# Editing a minibinder against a DUF3562 domain-containing protein

The target, a DUF3562 domain-containing protein from Thermomonosporaceae: MDTAAREKTAMNEVTARLMKAYGDTHGADEVAEAVSAIHHRFDGRPVRDFVPILVERDARRALSG

The starting minibinder, 82 residues long: MSEKELRKVIKKPLNKKKMKAVKQATKYVKKVDRLEEILRKNPGLSGGIKKRKRKAIRKYERKPEKYEKRAEKFQYQIRALE

Structure prediction before any mutation:
Amino acid sequence: MDTAAREKTAMNEVTARLMKAYGDTHGADEVAEAVSAIHHRFDGRPVRDFVPILVERDARRALSG
Amino acid sequence: MSEKELRKVIKKPLNKKKMKAVKQATKYVKKVDRLEEILRKNPGLSGGIKKRKRKAIRKYERKPEKYEKRAEKFQYQIRALE
Repeated sequence: MDTAAREKTAMNEVTARLMKAYGDTHGADEVAEAVSAIHHRFDGRPVRDFVPILVERDARRALSG
Repeated sequence: MSEKELRKVIKKPLNKKKMKAVKQATKYVKKVDRLEEILRKNPGLSGGIKKRKRKAIRKYERKPEKYEKRAEKFQYQIRALE
């Protein structure tokens, strides 16, 4: 499985976790939109391995407050 | 040994160093996430406990950038072998 496929899988898991935590208060579309917008901030990063953990951190901060 | 095989041998330790730095960055991100979750879910904690946890957050949240930059350095070295 290549790096892009691993990242896509990890990002799906991030979205699922945040939907569980915030989907009732923010709505599923708002959660998905926040994750996508924050994920795109990392498009130029040379190391992809920690992108999902950083996106989850930033999205959680945005959704919690 | 082919040129492709030699490049693979040289890239292996660089990738190991990159992944070690990724693991360190991930470790500190998770430490902060756990502390923030504790504070969010337990608003009744004493002011002293909250203050110590916020101090720990400030200390740990600066660490990921250091290890991210280290991982990037190794990634560029790997790219130079392609």

The target's site combined loop residues (Arg45, Pro46, Val47, Asp49), a hydrophobic helical patch (Phe50, Ile53, Leu54) and a mostly basic stretch (Glu56, Arg57, Arg60, Arg61). Two binder helices faced it, with positions 18 to 40 in helix 1 and 61 to 79 in helix 2. All structures and binding outcomes here were predicted by computer, not measured. Each round was built on the current lead, the best design up to that point.

## Around the target's Phe50

Round 1 paired Val22Ala with Arg79Val. The binder's Val22 had rested against target Asp49 and Phe50, and its Arg79 against target Pro46. Built from the starting design, the variant was predicted to be much the weaker binder and was dropped. It could not be placed reliably, so no contacts explained the loss, though both shorter side chains may have given up packing.

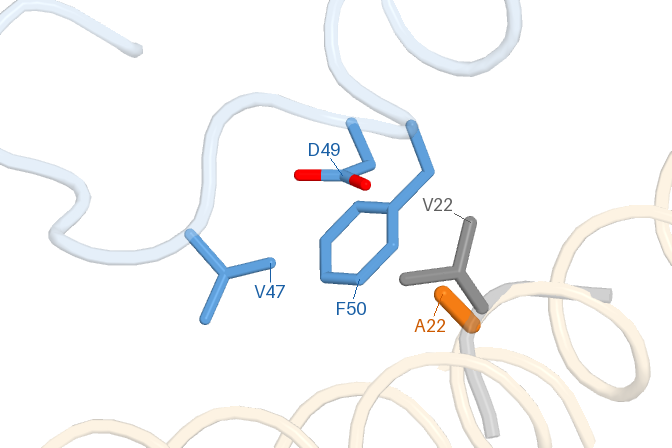
Val22Ala, with the old side chain in gray, the new one in orange, and target Val47, Asp49 and Phe50 in blue. Dashes in these pictures mark polar contacts in a single prediction; a bond that most other predictions lack is treated as absent in the text.

Round 2 made Lys18Asn and Ala25Val in helix 1. Lys18 had grazed target Asp49, and Ala25 had lacked a steady contact. This form was predicted to grip the target more tightly and became the current lead. Asn18 brushed target Val47, Val25 packed against target Phe50, and binder Met19 left target Asp49. Covering the aromatic ring with a small hydrophobic group was a plausible benefit, although neither edit was tried alone.

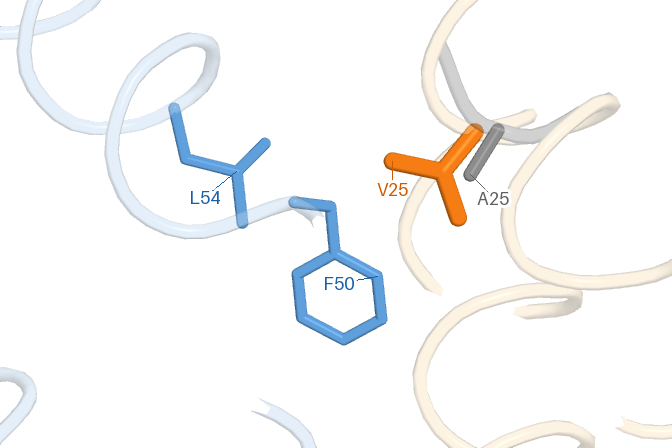
Ala25Val beside target Phe50 and Leu54.

Round 3 combined Val22Ile, at the contact with target Asp49 and Phe50, and Thr26Ser, where threonine had leaned on target Ile53. The modelled association was far weaker than in the current lead, which stayed. Ile22 met target Val47 and Asp49 but not Phe50, and Ser26 only skimmed Ile53. One carbon added and another removed may each have loosened the fit.

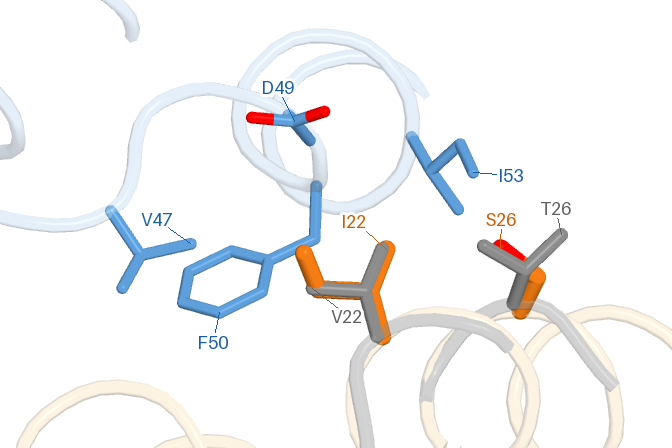
Val22Ile and Thr26Ser with target Val47, Asp49, Phe50 and Ile53.

## The target's arginines and the patch between them

Round 4 made Arg40Ser and Glu61Arg. Binder Arg40 had sat near the like-charged target Arg60, while Glu61 had formed a salt bridge with target Arg61. Computationally, the variant bound unfavorably compared with the current lead and was set aside. Ser40 made no lasting contact, and the new arginine faced target Arg61. Turning an attraction into a repulsion probably outweighed any relief at position 40.

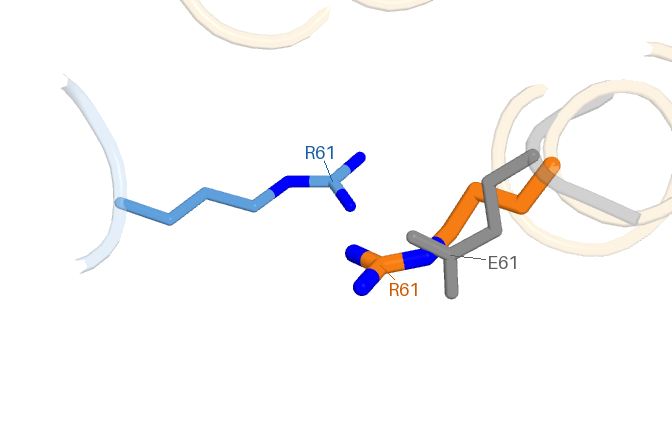
Binder Glu61Arg opposite target Arg61.

Round 5 tried Val25Leu, against target Phe50, with Gln75Phe, against target Pro46 and Val47. The predicted result was a loss of binding relative to the current lead, so neither was kept. Leu25 added target Leu54 and Phe75 retained both partners. However, binder Glu68 lost target Leu54, Glu72 its salt bridge to target Arg45, and Arg79 its hydrogen bond to the target Pro46 backbone. The added bulk may have nudged helix 2 aside.

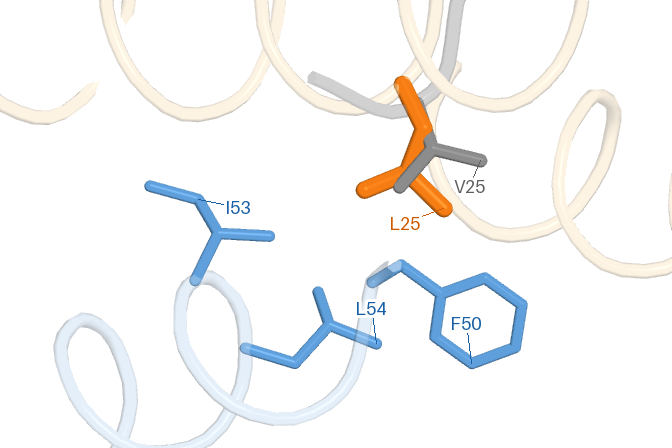
Val25Leu with target Phe50, Ile53 and Leu54.

Round 6 made Val32Trp and Glu68Lys. Val32 had scarcely reached target Arg61, whereas Glu68 had bridged to target Arg45 and lain across Phe50 and Leu54. The variant was computed to be a far weaker binder and was discarded. Trp32 covered target Arg57, Arg60 and Arg61, and binder Val25 gained target Leu54, but binder Glu36 lost its bridge to Arg61. Lys68 kept Phe50 while putting positive charge beside Arg45, a likely penalty.

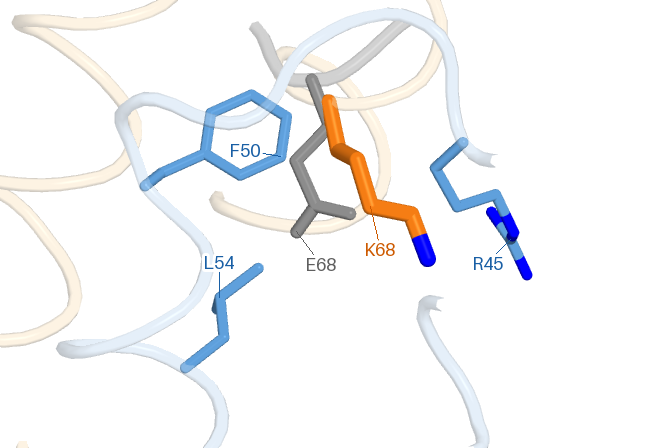
Glu68Lys among target Arg45, Phe50 and Leu54.

Round 7 paired Asp33Met, replacing a salt bridge to target Arg60, with Tyr76Phe, against target Pro46. This form was expected to grip about as tightly, and the current lead stood. Met33 lay along target Ile53, Glu56 and Arg57, Phe76 stayed on Pro46, and binder Thr26 lost Ile53. The new packing may have offset the lost contacts, and the tyrosine hydroxyl appeared dispensable.

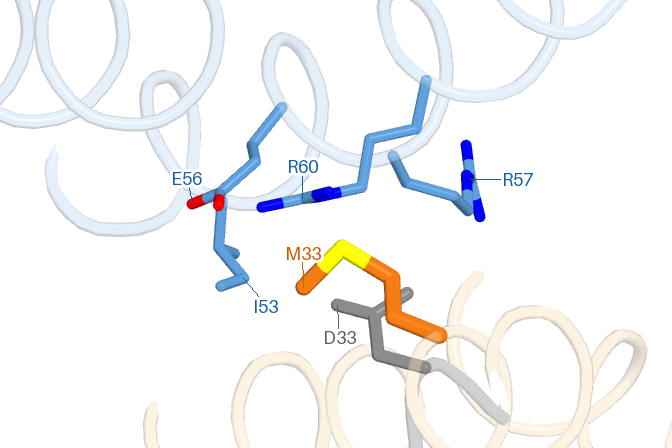
Asp33Met with target Ile53, Glu56, Arg57 and Arg60.

## Where the target's loop meets its helix

Round 8 made Asn18Asp, at a faint contact with target Val47, and Glu68Asn, facing target Arg45, Phe50 and Leu54. Predicted binding was far weaker than in the current lead, and both edits were dropped. No trustworthy complex emerged to show why, but a shorter, neutral asparagine could not have preserved glutamate's salt bridge.

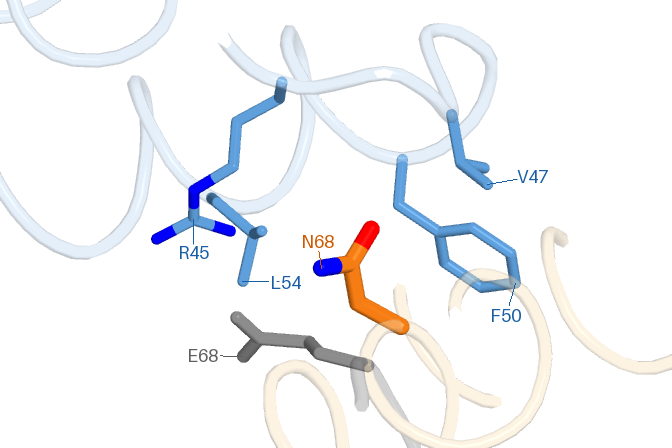
Glu68Asn near target Arg45, Val47, Phe50 and Leu54.

Round 9 introduced Glu68Trp and Glu72Tyr. Both glutamates had paired with target Arg45, the first also touching Phe50 and Leu54, the second Pro46. In the model, the variant bound very unfavorably compared with the current lead and was not kept. The binder shifted, with Trp68 on target Phe50 and Leu54 and Tyr72 on target Val47 and Phe50. Binder Asn18 and Gln75 gained hydrogen bonds to target Asp49, while binder Val22, Val29 and Lys30 lost contacts. Aromatic packing apparently could not replace the charge pairing.

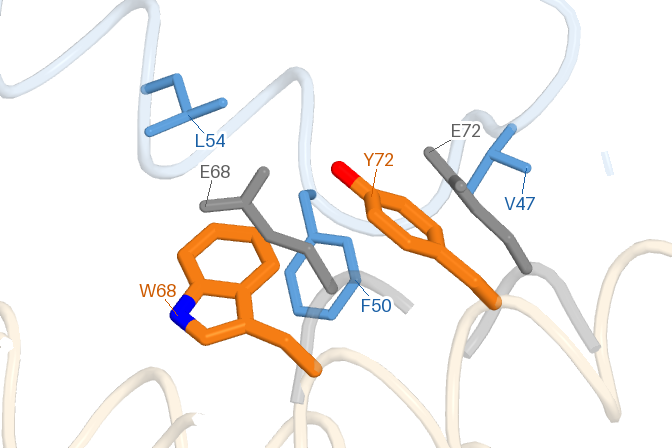
Glu68Trp and Glu72Tyr with target Val47, Phe50 and Leu54, the old binder overlaid on the new pose.

Round 10 combined Val25Met, at target Phe50, with Gln75Ile, at target Pro46 and Val47. Computed binding showed a large loss, leaving the current lead unchanged. Met25 reached Phe50 and Leu54 on the target, while Ile75 kept only Val47. Binder Asn18 and Ala71 gained contacts, but Lys30 lost target Ile53, Glu68 lost target Leu54, and Glu72 lost target Arg45. As with leucine, a longer residue 25 may have crowded helix 2.

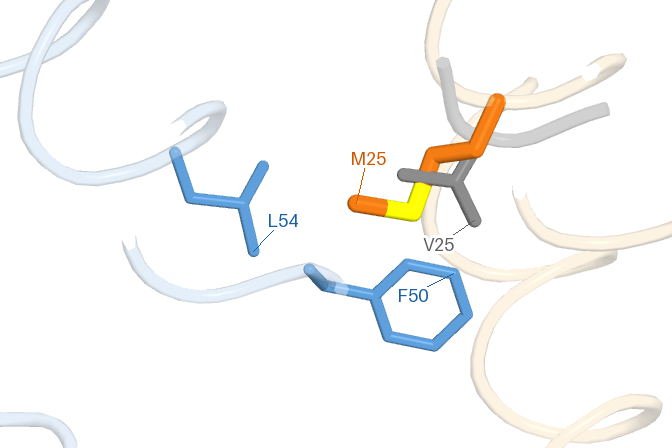
Val25Met beside target Phe50 and Leu54.

## The two ends of the site

Round 11 made Glu36Asp and Arg79Ala. Glu36 had bridged to target Arg61, and Arg79 had both touched target Pro46 and hydrogen-bonded to its backbone. The variant was predicted to be a far weaker binder and was dropped. Its placement was too uncertain to read contacts, but shortening both side chains could have released both ends of the interface.

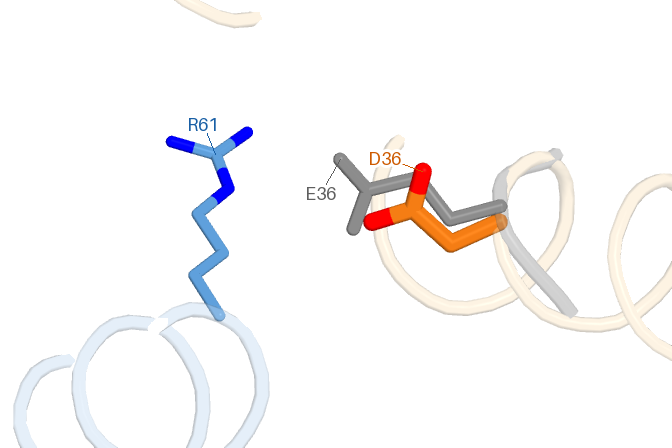
Glu36Asp and target Arg61, with the variant overlaid on the earlier pose.

Round 12 paired Val22Met, facing target Asp49 and Phe50, with Arg79Val, facing target Pro46. This form gripped far less tightly in the prediction and was set aside. Met22 kept only Phe50, and Val79 had no stable partner. Elsewhere, binder Glu36 lost target Arg61, Asp33 approached the like-charged target Glu56, and Glu68 lost target Phe50 while bridging to Arg57. Removing the backbone hydrogen bond, or reshaping position 22, may have unsettled the wider interface.

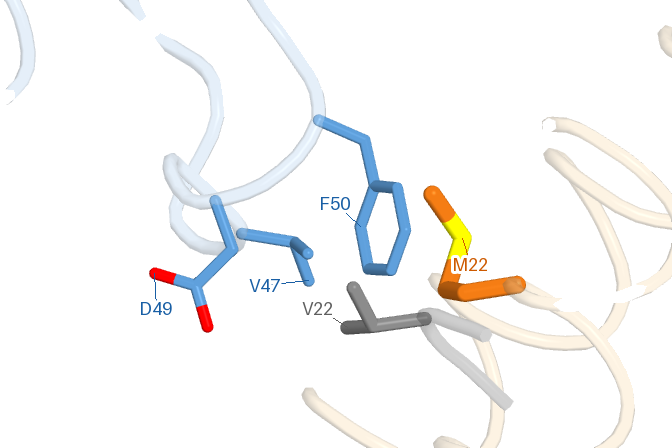
Val22Met with target Val47, Asp49 and Phe50.

Round 13 made Lys30Met, against target Ile53, and Gln75Glu, against target Pro46 and Val47. The modelled association was about as strong as in the current lead, which was retained. Both new residues kept the same partners, probably because methionine resembles lysine's nonpolar stem and glutamate shares glutamine's shape.

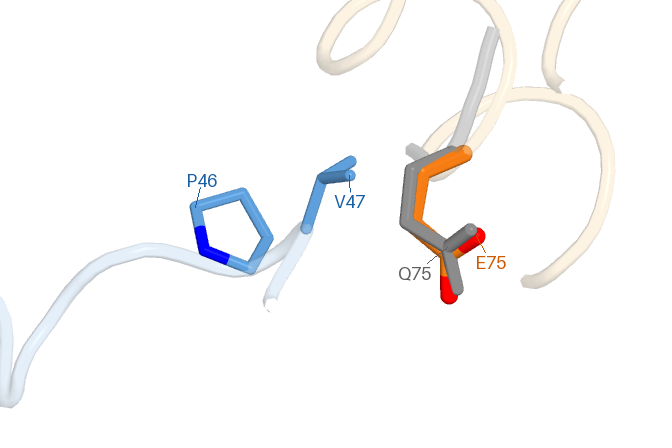
Gln75Glu beside target Pro46 and Val47.

Round 14 tried Val25Ile, on target Phe50, with Glu61Tyr, at a salt bridge to target Arg61. Computationally, this binder compared very unfavorably with the current lead and went no further. Without a dependable structure, the cause remained open: the missing negative charge, the larger residue 25, or both.

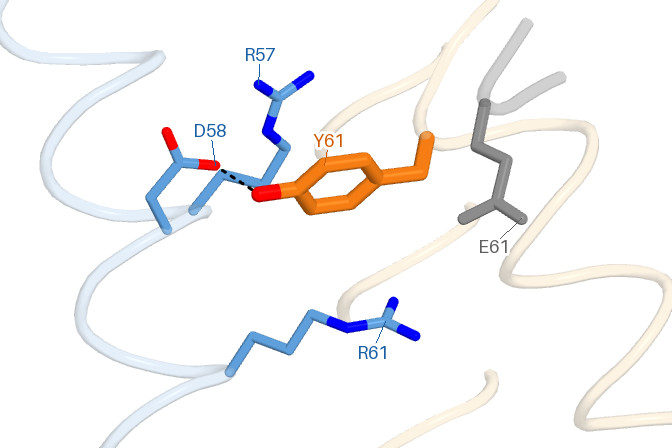
Binder Glu61Tyr near target Arg57, Asp58 and Arg61.

## Along the target's helix and loop

Round 15 made Glu36Asp and Arg40Phe. Glu36 had paired with target Arg61, and Arg40 had stood close to target Arg60. The outcome was a large loss in predicted binding, and neither edit was kept. No reliable contacts were available. As in round 11, aspartate may have been too short to reach Arg61, though it was never tested alone.

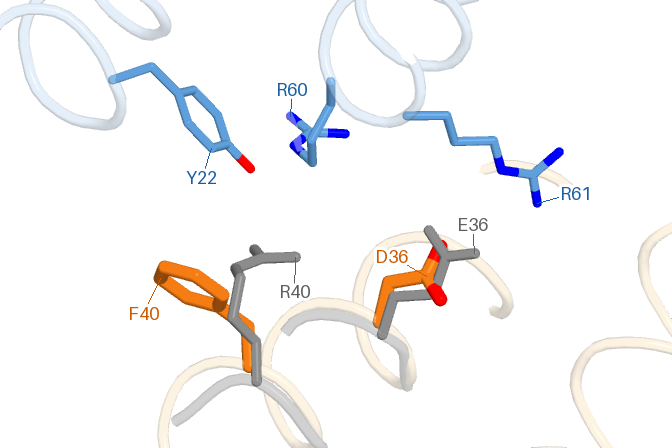
Arg40Phe and Glu36Asp with target Tyr22, Arg60 and Arg61, the variant overlaid on the earlier pose.

Round 16 combined Pro64Asp and Glu72Tyr. Pro64 had grazed target Arg57, and Glu72 had engaged target Arg45 and Pro46. The variant was modelled as much the weaker binder and was discarded. It found no settled position, so the reason was uncertain, but it shared with round 9 the removal of an acidic partner for Arg45.

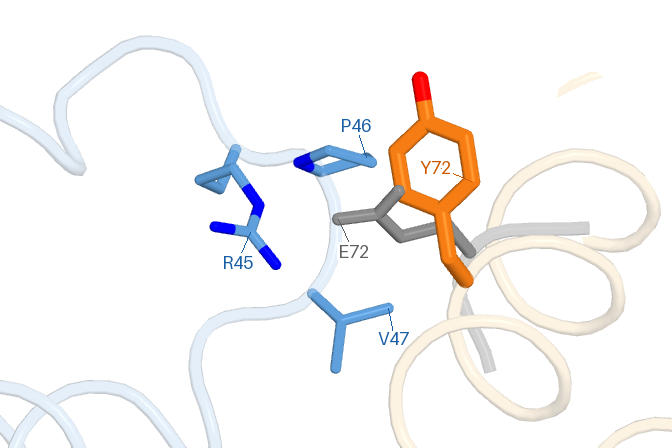
Glu72Tyr with target Arg45, Pro46 and Val47, the variant overlaid on the earlier pose.

Round 17 made Val22Ile, at target Asp49 and Phe50, and Glu68Ile, at target Arg45, Phe50 and Leu54. This form was predicted to hold the target far less tightly, and the current lead stayed. Ile22 again traded target Phe50 for Val47. Ile68 preserved the hydrophobic contacts but lacked the salt bridge, suggesting that packing alone was insufficient there, although Ile22 could also have caused the loss.

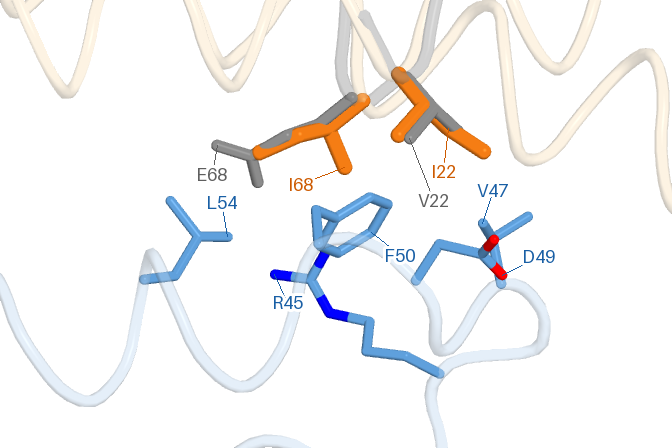
Glu68Ile and Val22Ile with target Arg45, Val47, Asp49, Phe50 and Leu54.

Round 18 paired Thr26Ile, against target Ile53, with Asp33Ile, at the salt bridge to target Arg60. Predicted binding was stronger than in the current lead, and both edits were carried forward. Ile26 met target Phe50, and Ile33 nestled among target Ile53, Glu56, Arg57 and Arg60. Binder Glu37 took over the Arg60 bridge, and binder Arg40 settled against target Tyr22. Together, the edits probably buried more nonpolar surface without leaving Arg60 unpaired.

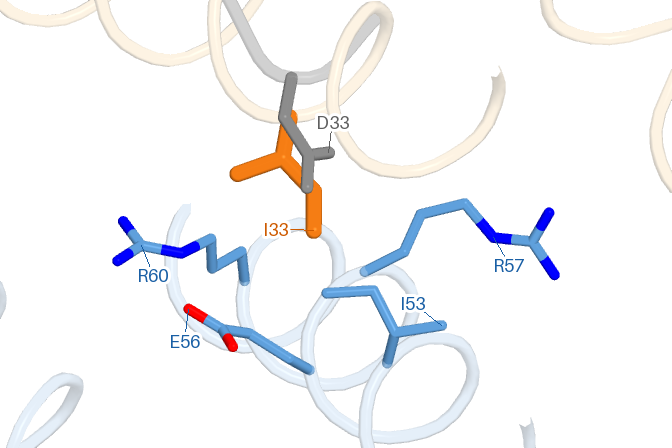
Asp33Ile among target Ile53, Glu56, Arg57 and Arg60.

## The whole interface

The best design carried Lys18Asn, Ala25Val, Thr26Ile and Asp33Ile. It was predicted to bind far better than the start, with a confidently modelled interface.

Its sequence: MSEKELRKVIKKPLNKKNMKAVKQVIKYVKKVIRLEEILRKNPGLSGGIKKRKRKAIRKYERKPEKYEKRAEKFQYQIRALE

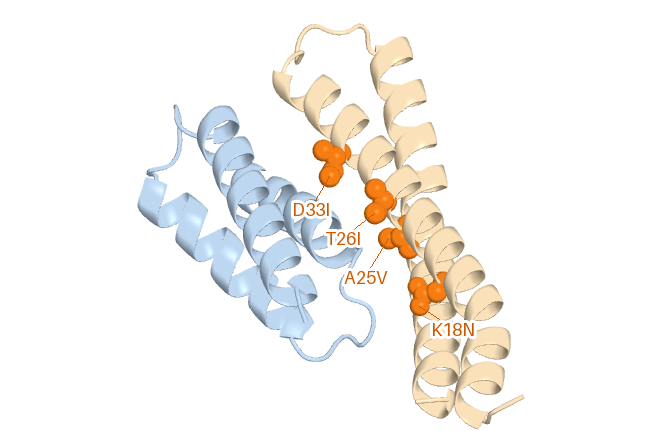
The final complex, with the target pale blue, the binder pale orange, and side chains that differ from the start as orange spheres.

The predictions favored a closely fitted hydrophobic center flanked by acidic residues, though paired edits left each position's role an inference. On the binder, Val22, Val25 and Ile26 covered target Phe50, while Val29, the stem of Lys30 and Ile33 covered target Ile53. Glutamates were preferred at binder positions 68 and 72 for target Arg45, and at 36 and 61 for target Arg61, with Glu37 serving target Arg60. Binder Ala71, Gln75 and Tyr76 lined the target's loop, and Arg79 held its backbone. Similar shapes were tolerated at binder positions 30, 75 and 76.

The predictions disfavored variants that replaced binder Val22 or Arg79, went larger than valine at 25, or shortened, neutralized or reversed the glutamates facing target Arg45 and Arg61. Added hydrophobic bulk improved predicted binding only when those salt bridges survived.